# Reading an interface: a nanobody on a STAS-like domain

The surface this binder covers is a mixed patch: one face of a helix, the end of a neighbouring strand, the loop between them, and a little of a second helix. Greasy side chains dominate, with charged ones at the edges. The target is a STAS-like domain-containing protein from Ruminococcus, and the binder is a nanobody, a single antibody domain that makes contact through its loops (CDRs). Both chains are numbered sequentially.

Target sequence: MNENTTNIIVKDYINKTQAITTADAEIIFKVISSIFDKSENVKLDFSDLNLVLSCFLNRAVGDLYGKYSNDFIKEHLSFSNVTDSDAIILKNVVDRAKDYYKDEDKAKERLKEAFNDD

Starting binder sequence: QVQLQESGGGLVQAGGSLRLSCAASGGTSSLYFMGWFRQAPGKEREFVAASRIGTDTFYYADSVRGRFTISRDNAKNTVYLEMNSLKPEDTAVYYCAATRRKGLLTFLMGRANFWGQGTQVTVSS

Folding the sequences together gives this model.
């Protein structure tokens, strides 16, 4: 039973209703990471956001897939108050991030093999 | 207990068309979404299309937008997937899914309450 869930209200952490910059996304990414490093849960709350761009979500959420496994994120990250249009953007961000970091792992493996061959 | 039954799968040549059906029975009045997912061999199940129940609002994965059309017959509690311009990469088991959860995002992520047994679609080159 996951009783330790931190509700992160995005607008309160970035002090604005537009989630558009990577600088603001860094704030969210770092707070999520600090909670995930304790193996605790995050609920990311999109209340009262007027605009959400994919570049913000790529940094705040997408980049988590480079630091944590897909299963860990599935277990520990949830969302609330996401509009339908933001849901579409977020789904695309998550899918692309999973693909990107899967390909990055393969690239790192190839570099290790090439280095070891030397 | 909601039960979902898919039909309409089969073998088709590239460029061809198929129409899938999914009939829902049981306590269907509490459903917020019905839609389609697919799973190709060796891949994770992925979202294809969704219908928000009680609306004319439909959602599509980017890979199928413009080629697939979801529709709904409210009287029959049935959703359809018209698949046109089929490609070999569309080969998969197609699953119908339904949920009692209001949020679109959880459905898009594959977190649905009810699933059909799947119907095979094979697209030959």
């Amino acid at each position: 039973m996951n009783e330790n869930t931190t509700n992160i209200i995005v607008k309160d952490y970035i002090n604005k209703t537009q989630a558009i910059t990577t600088a603001d996304a860094e704030i969210i990414f770092k707070v999520i990471s600090s909670i995930f490093d304790k193996s605790e849960n995050v609920k990311l709350d999109f209340s009262d956001l007027n605009l959400v761009l994919s570049c913000f979500l790529n940094r705040a959420v997408g980049d988590l897939y480079g630091k944590y496994s897909n299963d860990f994120i599935k277990e520990h990250l949830s969302f609330s108050n996401v509009t339908d249009s933001d849901a579409i953007i977020l789904k695309n961000v998550v899918d692309r991030a999973k693909d990107y970091y899967k390909d990055e792992d393969k690239a790192k493996e190839r570099l290790k093999e090439a280095f070891n061959d030397d | 207990q909601v039960q979902l039954q898919e039909s309409g799968g089969g073998l088709v040549q590239a460029g061809g068309s198929l129409r899938l059906s999914c009939a829902a029975s049981g306590g269907t009045s509490s459903l917020y979404f019905m839609g389609w997912f697919r799973q190709a061999p060796g891949k994770e199940r992925e979202f294809v299309a969704a219908s928000r129940i009680g609306t004319d609002t439909f959602y599509y994965a980017d890979s199928v937008r413009g080629r697939f059309t979801i529709s709904r017959d409210n009287a029959k509690n049935t959703v359809y997937l018209e698949m046109n311009s089929l490609k070999p990469e569309d080969t998969a088991v197609y699953y119908c899914a339904a949920t009692r959860r209001k949020g679109l995002l959880t459905f898009l992520m594959g977190r649905a309450n009810f699933w059909g047994q799947g119907t095979q679609v094979t697209v030959s080159s």

On the target, Ala87, Ile88, Leu90, Lys91 and Val94 lie along the main helix, with Asp84 near its start. Phe79 sits on the strand, Val82 in the loop and Lys74 on the other helix. The binder's CDR2 supplies Arg52, which forms a salt bridge with Asp84, and Tyr59, which hydrogen-bonds to Asp84 and rests on Ile88. Its framework Asp62 pairs with the target's Arg96. CDR3 supplies Leu104, Leu105, Leu108 and Met109, which cover the greasy helix face and Phe79.

All structures and outcomes here are computed from models of the interface; none was measured in an experiment. Each candidate is compared with the reference, the best design so far.

## 1. Y59K, L104Y, L108F, R111Q

What happens when four binder positions change together? Tyr59 hydrogen-bonds to the target's Asp84, Leu104 covers Asp84, Ala87 and Ile88, and Leu108 covers Ala87, Ile88 and Lys91. Arg111 only grazes Lys74.

Predicted affinity decreases sharply, and the starting design stays the reference. The model no longer places the binder with confidence, so there are no new contacts to read. Two leucines become bulkier aromatics, which may crowd the helix face, but the four replacements cannot be separated.

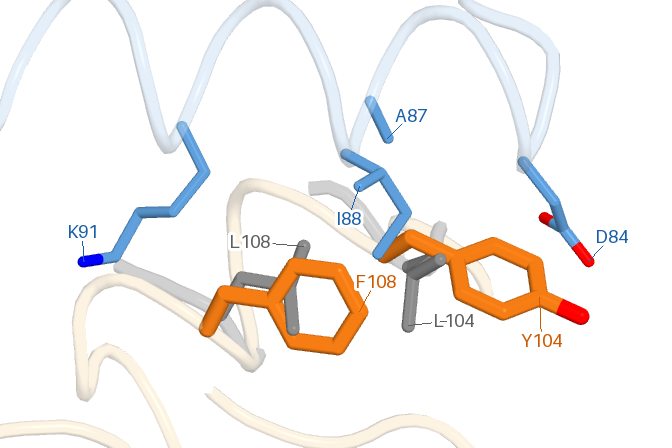
L104Y and L108F laid onto the earlier design's pose, with the old side chains gray, the new ones orange and the target's Asp84, Ala87, Ile88 and Lys91 blue. Throughout, dashed lines are the polar contacts of just the one model drawn; the description keeps to bonds found in a majority of the models.

## 2. R52Y, M109H

Can the binder exchange a charge in CDR2 and a greasy chain in CDR3 for two rings? Arg52 holds the salt bridge to the target's Asp84, while Met109 lies against Lys91 and Val94.

The modelled complex loses its defined arrangement, and predicted affinity falls by a large margin. The reference is unchanged. Tyrosine has no positive charge to pair with Asp84, a plausible part of the loss, though M109H may contribute as well.

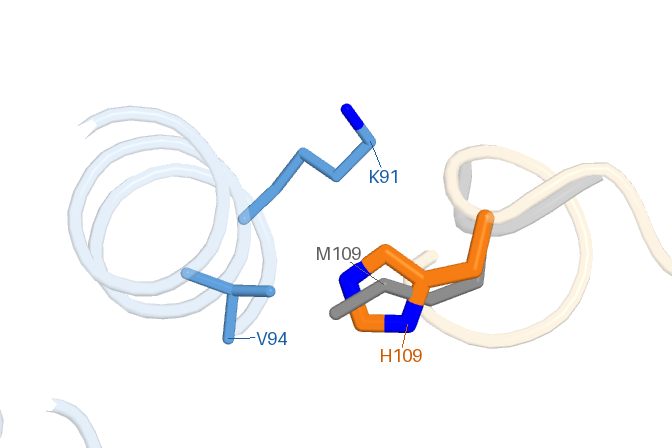
M109H laid onto the earlier design's pose, beside the target's Lys91 and Val94.

## 3. L104H, L105F, L108V

How much freedom do the three CDR3 leucines have? Leu104 touches the target's Asp84, Ala87 and Ile88; Leu105 reaches Phe79, Ala87 and Leu90; Leu108 covers Ala87, Ile88 and Lys91.

Changed together, they bring a large decrease in predicted affinity and no dependable pose, so the reference stands. Histidine is more polar than leucine and valine is smaller, so greasy contact is probably lost. Which replacement matters most remains open.

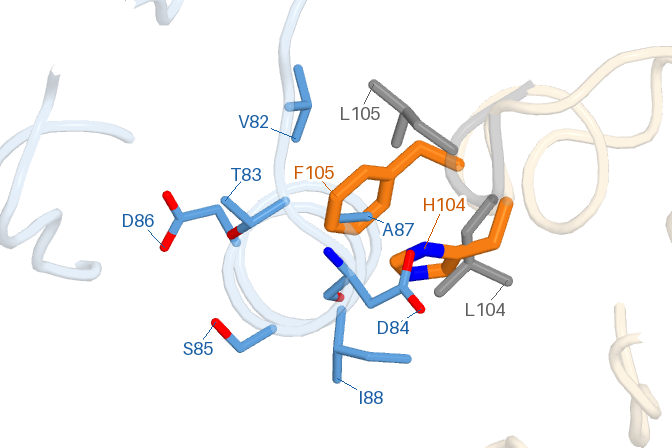
L104H and L105F laid onto the earlier design's pose, with the target's Val82, Thr83, Asp84, Ser85, Asp86, Ala87 and Ile88.

## 4. Y32N

Does a CDR1 residue without a steady target contact matter? Tyr32 is such a residue, and here it becomes asparagine.

Predicted affinity increases, and the candidate becomes the reference, carrying Asn32 forward. Asn32 has no steady target contact either, so the contacts do not explain the gain.

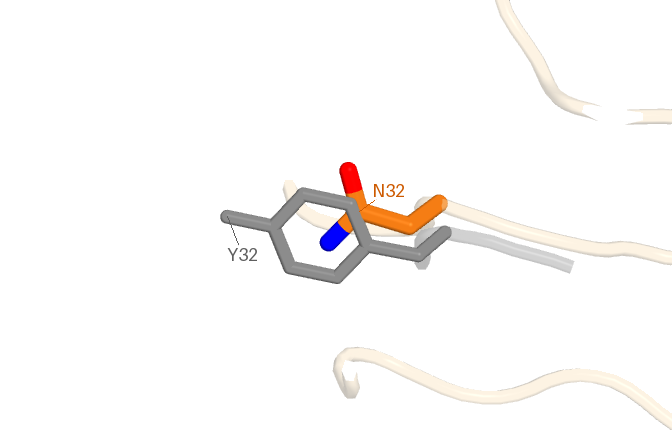
Y32N in CDR1, where no target residue is close enough to be drawn.

## 5. R52H, Y59V, M109Y

What if both CDR2 partners of the target's Asp84 change, along with Met109? Arg52 provides the salt bridge and Tyr59 a hydrogen bond, while Met109 covers Lys91 and Val94.

This candidate is predicted to bind far more weakly, without a trustworthy pose, and the reference is kept. Valine cannot form a side-chain hydrogen bond, and histidine is usually uncharged at neutral pH, so the hold on Asp84 probably weakens. M109Y cannot be excluded as a cause.

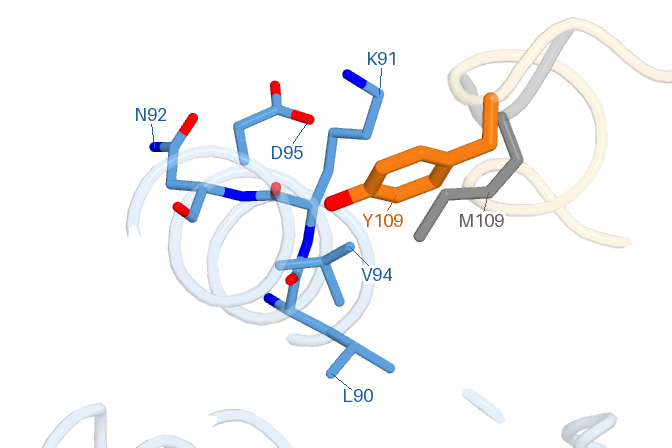
M109Y laid onto the earlier design's pose, near the target's Leu90, Lys91, Asn92, Val94 and Asp95.

## 6. L104F

Would an aromatic ring serve as well as leucine at position 104? Leu104 rests on the target's Asp84, Ala87 and Ile88, and this time nothing else is altered.

Predicted affinity decreases, plainly but without collapse, and Leu104 stays in the reference. Phe104 touches the same three residues. Elsewhere, the binder's Met109 loses Val94, and Arg111 comes near Lys74, a like charge. The larger ring may disturb its neighbours rather than its own contacts.

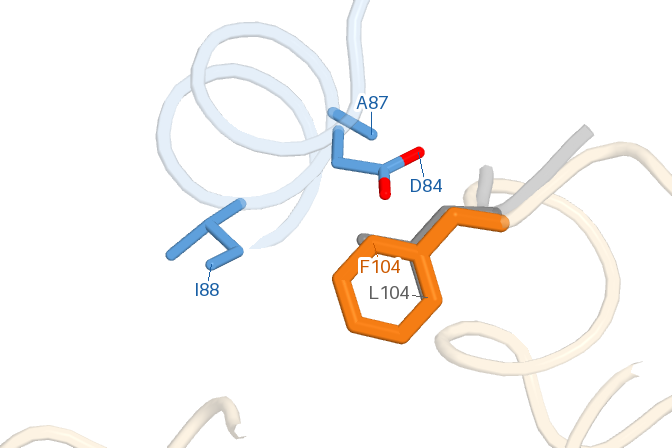
L104F against the target's Asp84, Ala87 and Ile88.

## 7. M109Q

Can position 109 be polar? Met109 lies against the target's Lys91 and Val94, and glutamine, of similar length, takes its place alone.

Predicted affinity goes down, so the reference keeps Met109. Gln109 retains only a marginal touch on Lys91 and loses Val94. A polar amide is likely a poor match for that greasy neighbour.

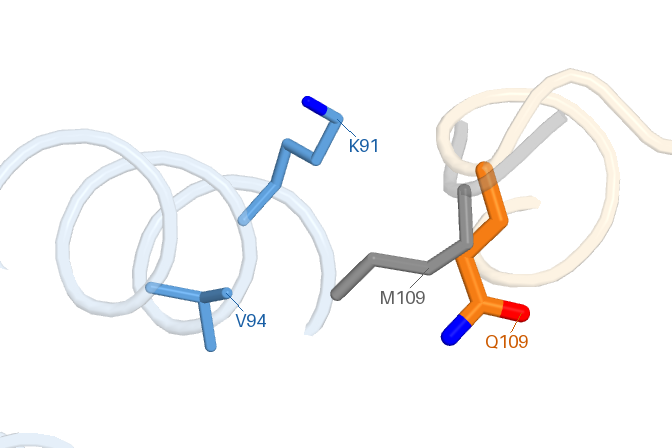
M109Q beside the target's Lys91 and Val94.

## 8. S29G, M109L

And if position 109 stays greasy but changes shape? Met109 still covers the target's Lys91 and Val94; Ser29, in CDR1, has no steady contact.

An increase in predicted affinity makes this the new reference, with Gly29 and Leu109. Leu109 now meets Phe79 and Val94, a nonpolar pairing that probably helps. Arg111 also settles on Lys74 and hydrogen-bonds to the backbone of Leu77, while the binder's framework Glu44 gains a hydrogen bond to Asn70. Tyr59 keeps its hydrogen bond to Asp84 but packs less closely there. The share owed to S29G is unknown.

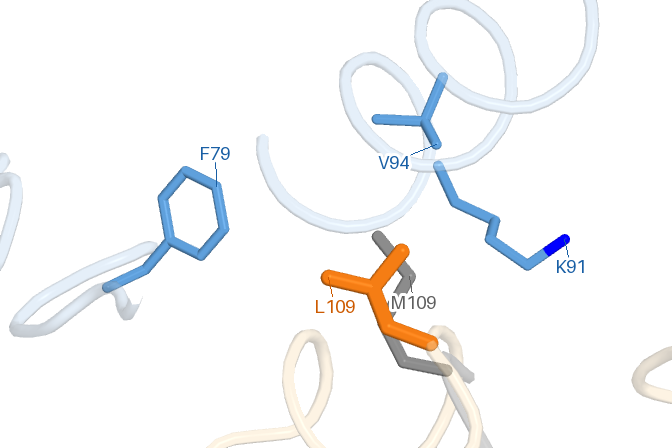
M109L with the target's Phe79, Lys91 and Val94.

## 9. T57N, F58T, G103L

Is there room for another greasy side chain in CDR3? Gly103 makes no steady contact with the target, nor do Thr57 and Phe58 in CDR2.

Predicted affinity rises again, and all three replacements enter the reference. Leu103 now covers Phe79 and Val82, whereas Asn57 and Thr58 still touch nothing steadily. The added nonpolar contact is a reasonable explanation, although the CDR2 changes were not tested apart from it.

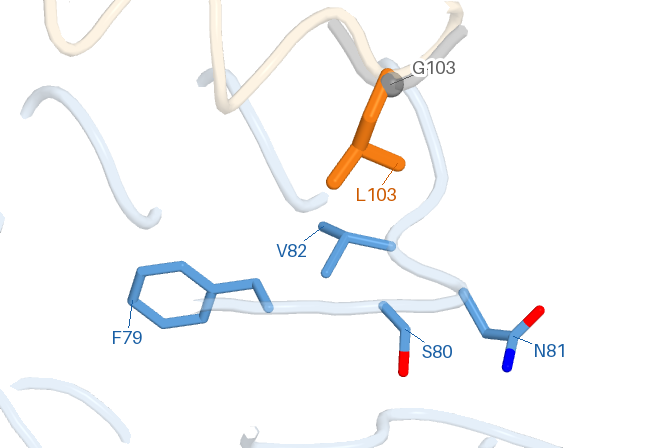
G103L near the target's Phe79, Ser80, Asn81 and Val82.

## 10. Y59S, L104T, R111S

Can three contact residues shrink at once? Tyr59 hydrogen-bonds to the target's Asp84, Leu104 covers Asp84 and Ala87, and Arg111 lies on Lys74 while bonding to the backbone of Leu77.

The predicted affinity drops heavily, the pose becomes unreliable, and the reference does not move. The smaller, more polar side chains probably give up much of the contact surface. No single one can be blamed.

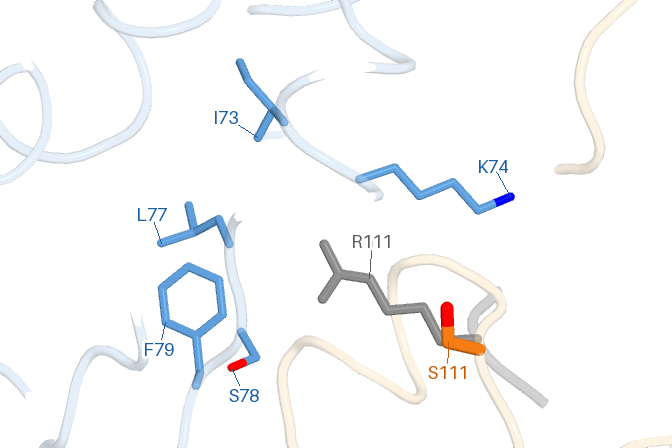
R111S with the target's Ile73, Lys74, Leu77, Ser78 and Phe79.

## 11. Y59K, L105I, L108F, R111D

Do nonpolar substitutes preserve CDR3 when two polar contacts also change? Leu105 touches the target's Phe79, Val82, Ala87 and Leu90; Leu108 covers Ala87, Ile88 and Lys91. Tyr59 bonds to Asp84, and Arg111 to the backbone of Leu77.

They do not in this combination: predicted affinity is much lower, no clear pose emerges, and the reference holds. Isoleucine and phenylalanine are still greasy, so lost greasiness alone is an unlikely cause. The contacts do not show which replacement is responsible.

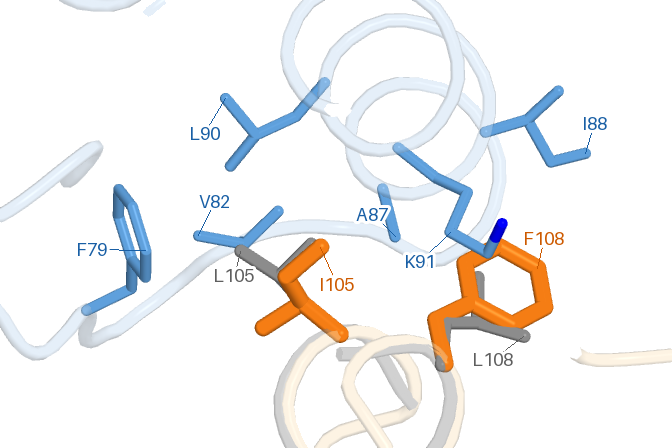
L105I and L108F with the target's Phe79, Val82, Ala87, Ile88, Leu90 and Lys91.

## 12. Y59F, L103V, G110S

How do three modest changes fare together? Tyr59 hydrogen-bonds to the target's Asp84, Leu103 covers Phe79 and Val82, and Gly110 has no steady contact.

Modest changes bring a large predicted loss of affinity, again with no settled pose, and the reference remains. Phenylalanine lacks tyrosine's hydroxyl and so cannot keep the side-chain hydrogen bond, one likely contributor among three.

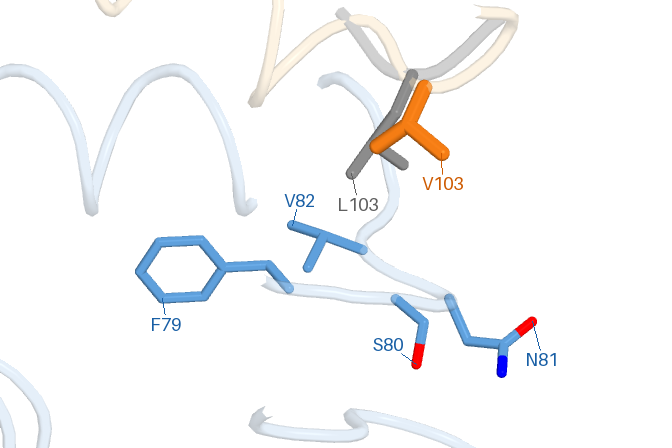
L103V laid onto the earlier design's pose, near the target's Phe79, Ser80, Asn81 and Val82.

## 13. L104G, L108Q, L109W

What if one leucine is removed, one made polar and one made much larger? Leu104 touches the target's Asp84 and Ala87, Leu108 covers Ala87, Ile88 and Lys91, and Leu109 meets Phe79 and Val94.

Predicted affinity decreases greatly, and the binder has no convincing placement; the reference stays. Glycine offers no side chain to cover Ala87, which probably costs contact, but the three effects are entangled.

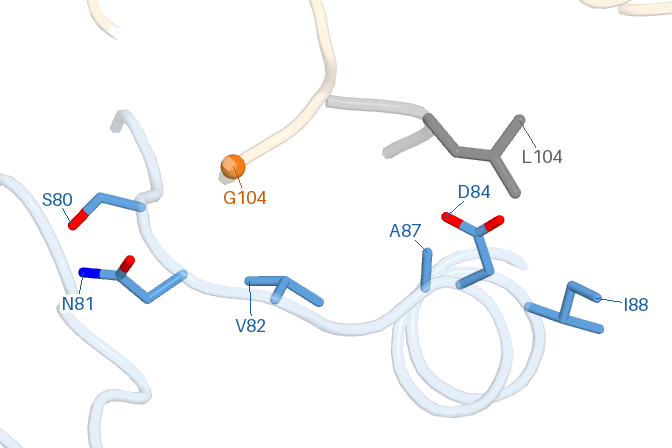
L104G laid onto the earlier design's pose, with the target's Ser80, Asn81, Val82, Asp84, Ala87 and Ile88.

## 14. L103Y, L108S

Can tyrosine at 103 go with serine at 108? Leu103 covers the target's Phe79 and Val82, and Leu108 covers Ala87, Ile88 and Lys91.

The pair is predicted to bind much less tightly, with the pose lost, and neither replacement is kept. Serine is small and polar, so it probably leaves the helix face poorly covered. The part played by Tyr103 is unresolved.

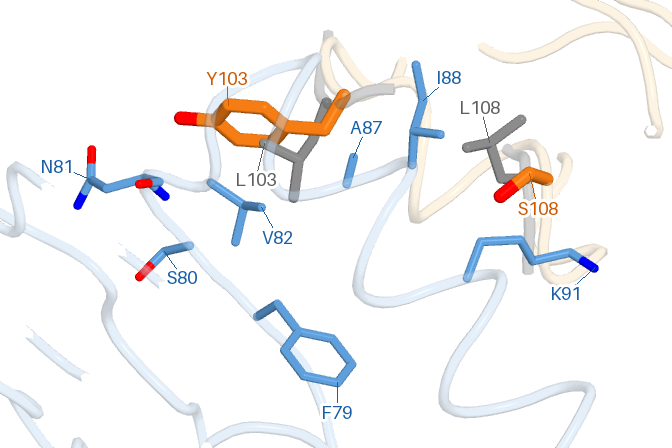
L103Y and L108S laid onto the earlier design's pose, with the target's Phe79, Ser80, Asn81, Val82, Ala87, Ile88 and Lys91.

## 15. L105F, L108N, L109E

How does CDR3 respond to one aromatic, one amide and one acid? Leu105 reaches the target's Phe79, Val82, Ala87 and Leu90; Leu108 covers Ala87, Ile88 and Lys91; Leu109 touches Phe79 and Val94.

Predicted affinity suffers a severe decrease, no firm pose survives, and the reference is retained. Asparagine and glutamate place polarity and charge where leucines met mostly nonpolar surface, a likely though unseparated cause.

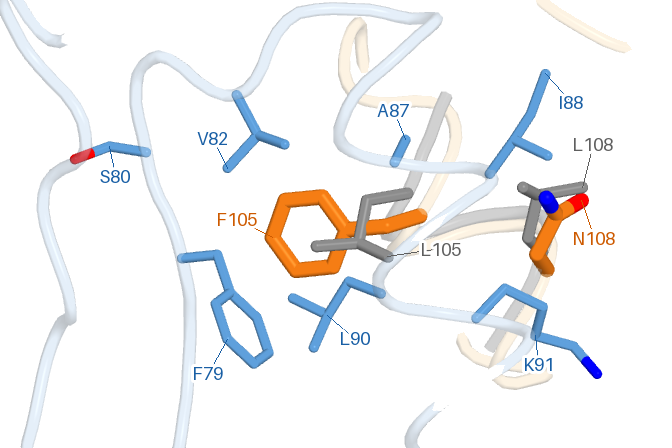
L105F and L108N laid onto the earlier design's pose, with the target's Phe79, Ser80, Val82, Ala87, Ile88, Leu90 and Lys91.

## 16. D56G, T106D, A112Y, N113L

Do residues around the contacts have any influence? Asp56 in CDR2 and Thr106, Ala112 and Asn113 in CDR3 all lack steady contact with the target.

Predicted affinity increases, and the four replacements join the reference. Tyr112 just grazes Ser78, the other three still touch nothing steadily, and Glu44 loses its hydrogen bond to Asn70. These small changes in contact do not account for the gain.

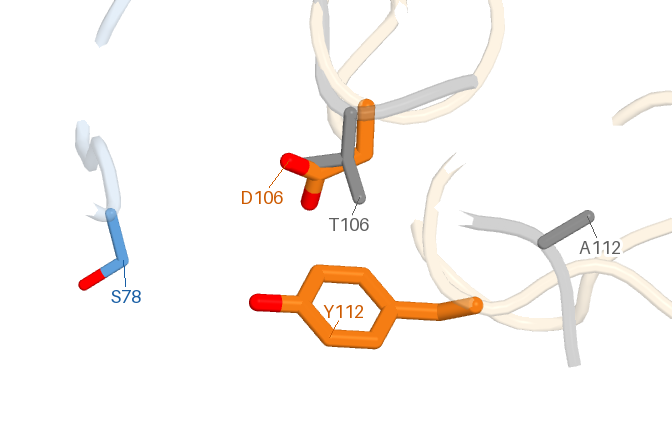
T106D and A112Y, with the target's Ser78.

## 17. F33L

Does the CDR1 residue Phe33 need its ring? It has no steady contact with the target, and leucine replaces it alone.

Predicted affinity is essentially unchanged, so the reference keeps Phe33. Leu33 makes no steady contact itself, though the binder's Leu109 picks up Lys91. That extra contact brings no clear predicted benefit.

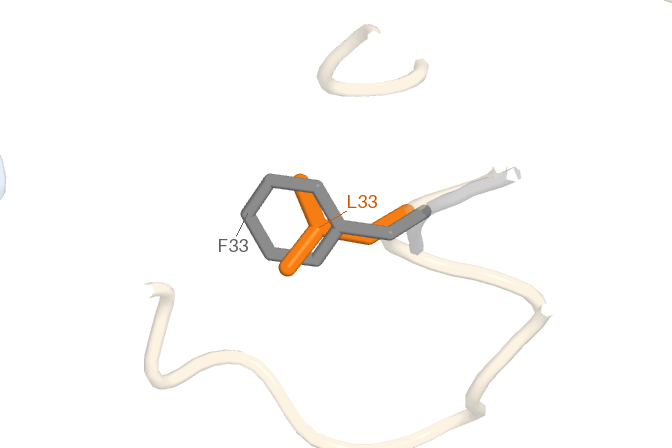
F33L in CDR1, where no target residue is close enough to be drawn.

## The design that results

The overall best is the candidate from section 16, predicted to bind far better than the starting design, with a confidently modelled interface.

Final binder sequence: QVQLQESGGGLVQAGGSLRLSCAASGGTGSLNFMGWFRQAPGKEREFVAASRIGTGNTYYADSVRGRFTISRDNAKNTVYLEMNSLKPEDTAVYYCAATRRKLLLDFLLGRYLFWGQGTQVTVSS

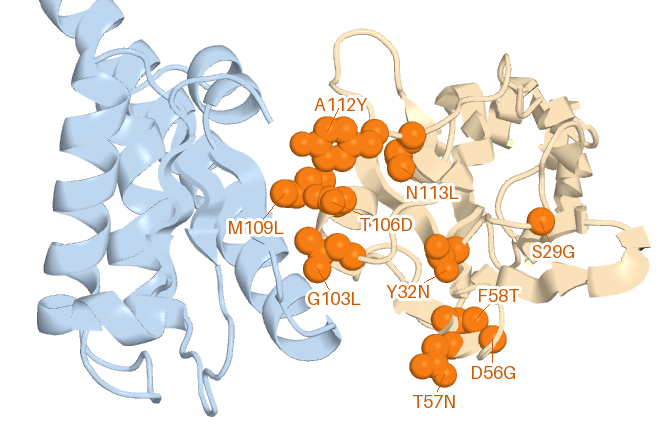
The whole final complex, with the target pale blue, the binder pale orange and the side chains that differ from the start shown as orange spheres.

## What this target wants from a binder

The predictions favor a greasy CDR3 ridge framed by a few polar anchors. Leucines at 103, 104, 105, 108 and 109 cover the target's Phe79, Val82, Ala87, Ile88 and Leu90. The clearest evidence comes from replacements made alone: phenylalanine at 104 lowers predicted affinity even though it keeps the same contacts, and glutamine at 109 lowers it while losing Val94. Leucine at 109 and at 103 arrives with gains, but alongside other changes.

At 105 and 108, every replacement tried, whether polar, smaller or aromatic, belongs to a group that fails in the model. Keeping leucine is therefore the cautious choice, not a proven requirement.

Around the ridge, Arg52 and Tyr59 hold the target's Asp84, and Arg111 reaches Lys74 and the backbone of Leu77. Every group that changes any of these three is predicted to do far worse, yet none was changed alone. It is sensible to keep a positive charge at 52, a tyrosine at 59 and an arginine at 111.

What to avoid is polarity against the greasy helix face, extra bulk at 104, and changing several contact residues at once. Positions away from the contacts, such as 32, offer more freedom and sometimes a predicted gain, for reasons the contacts do not reveal.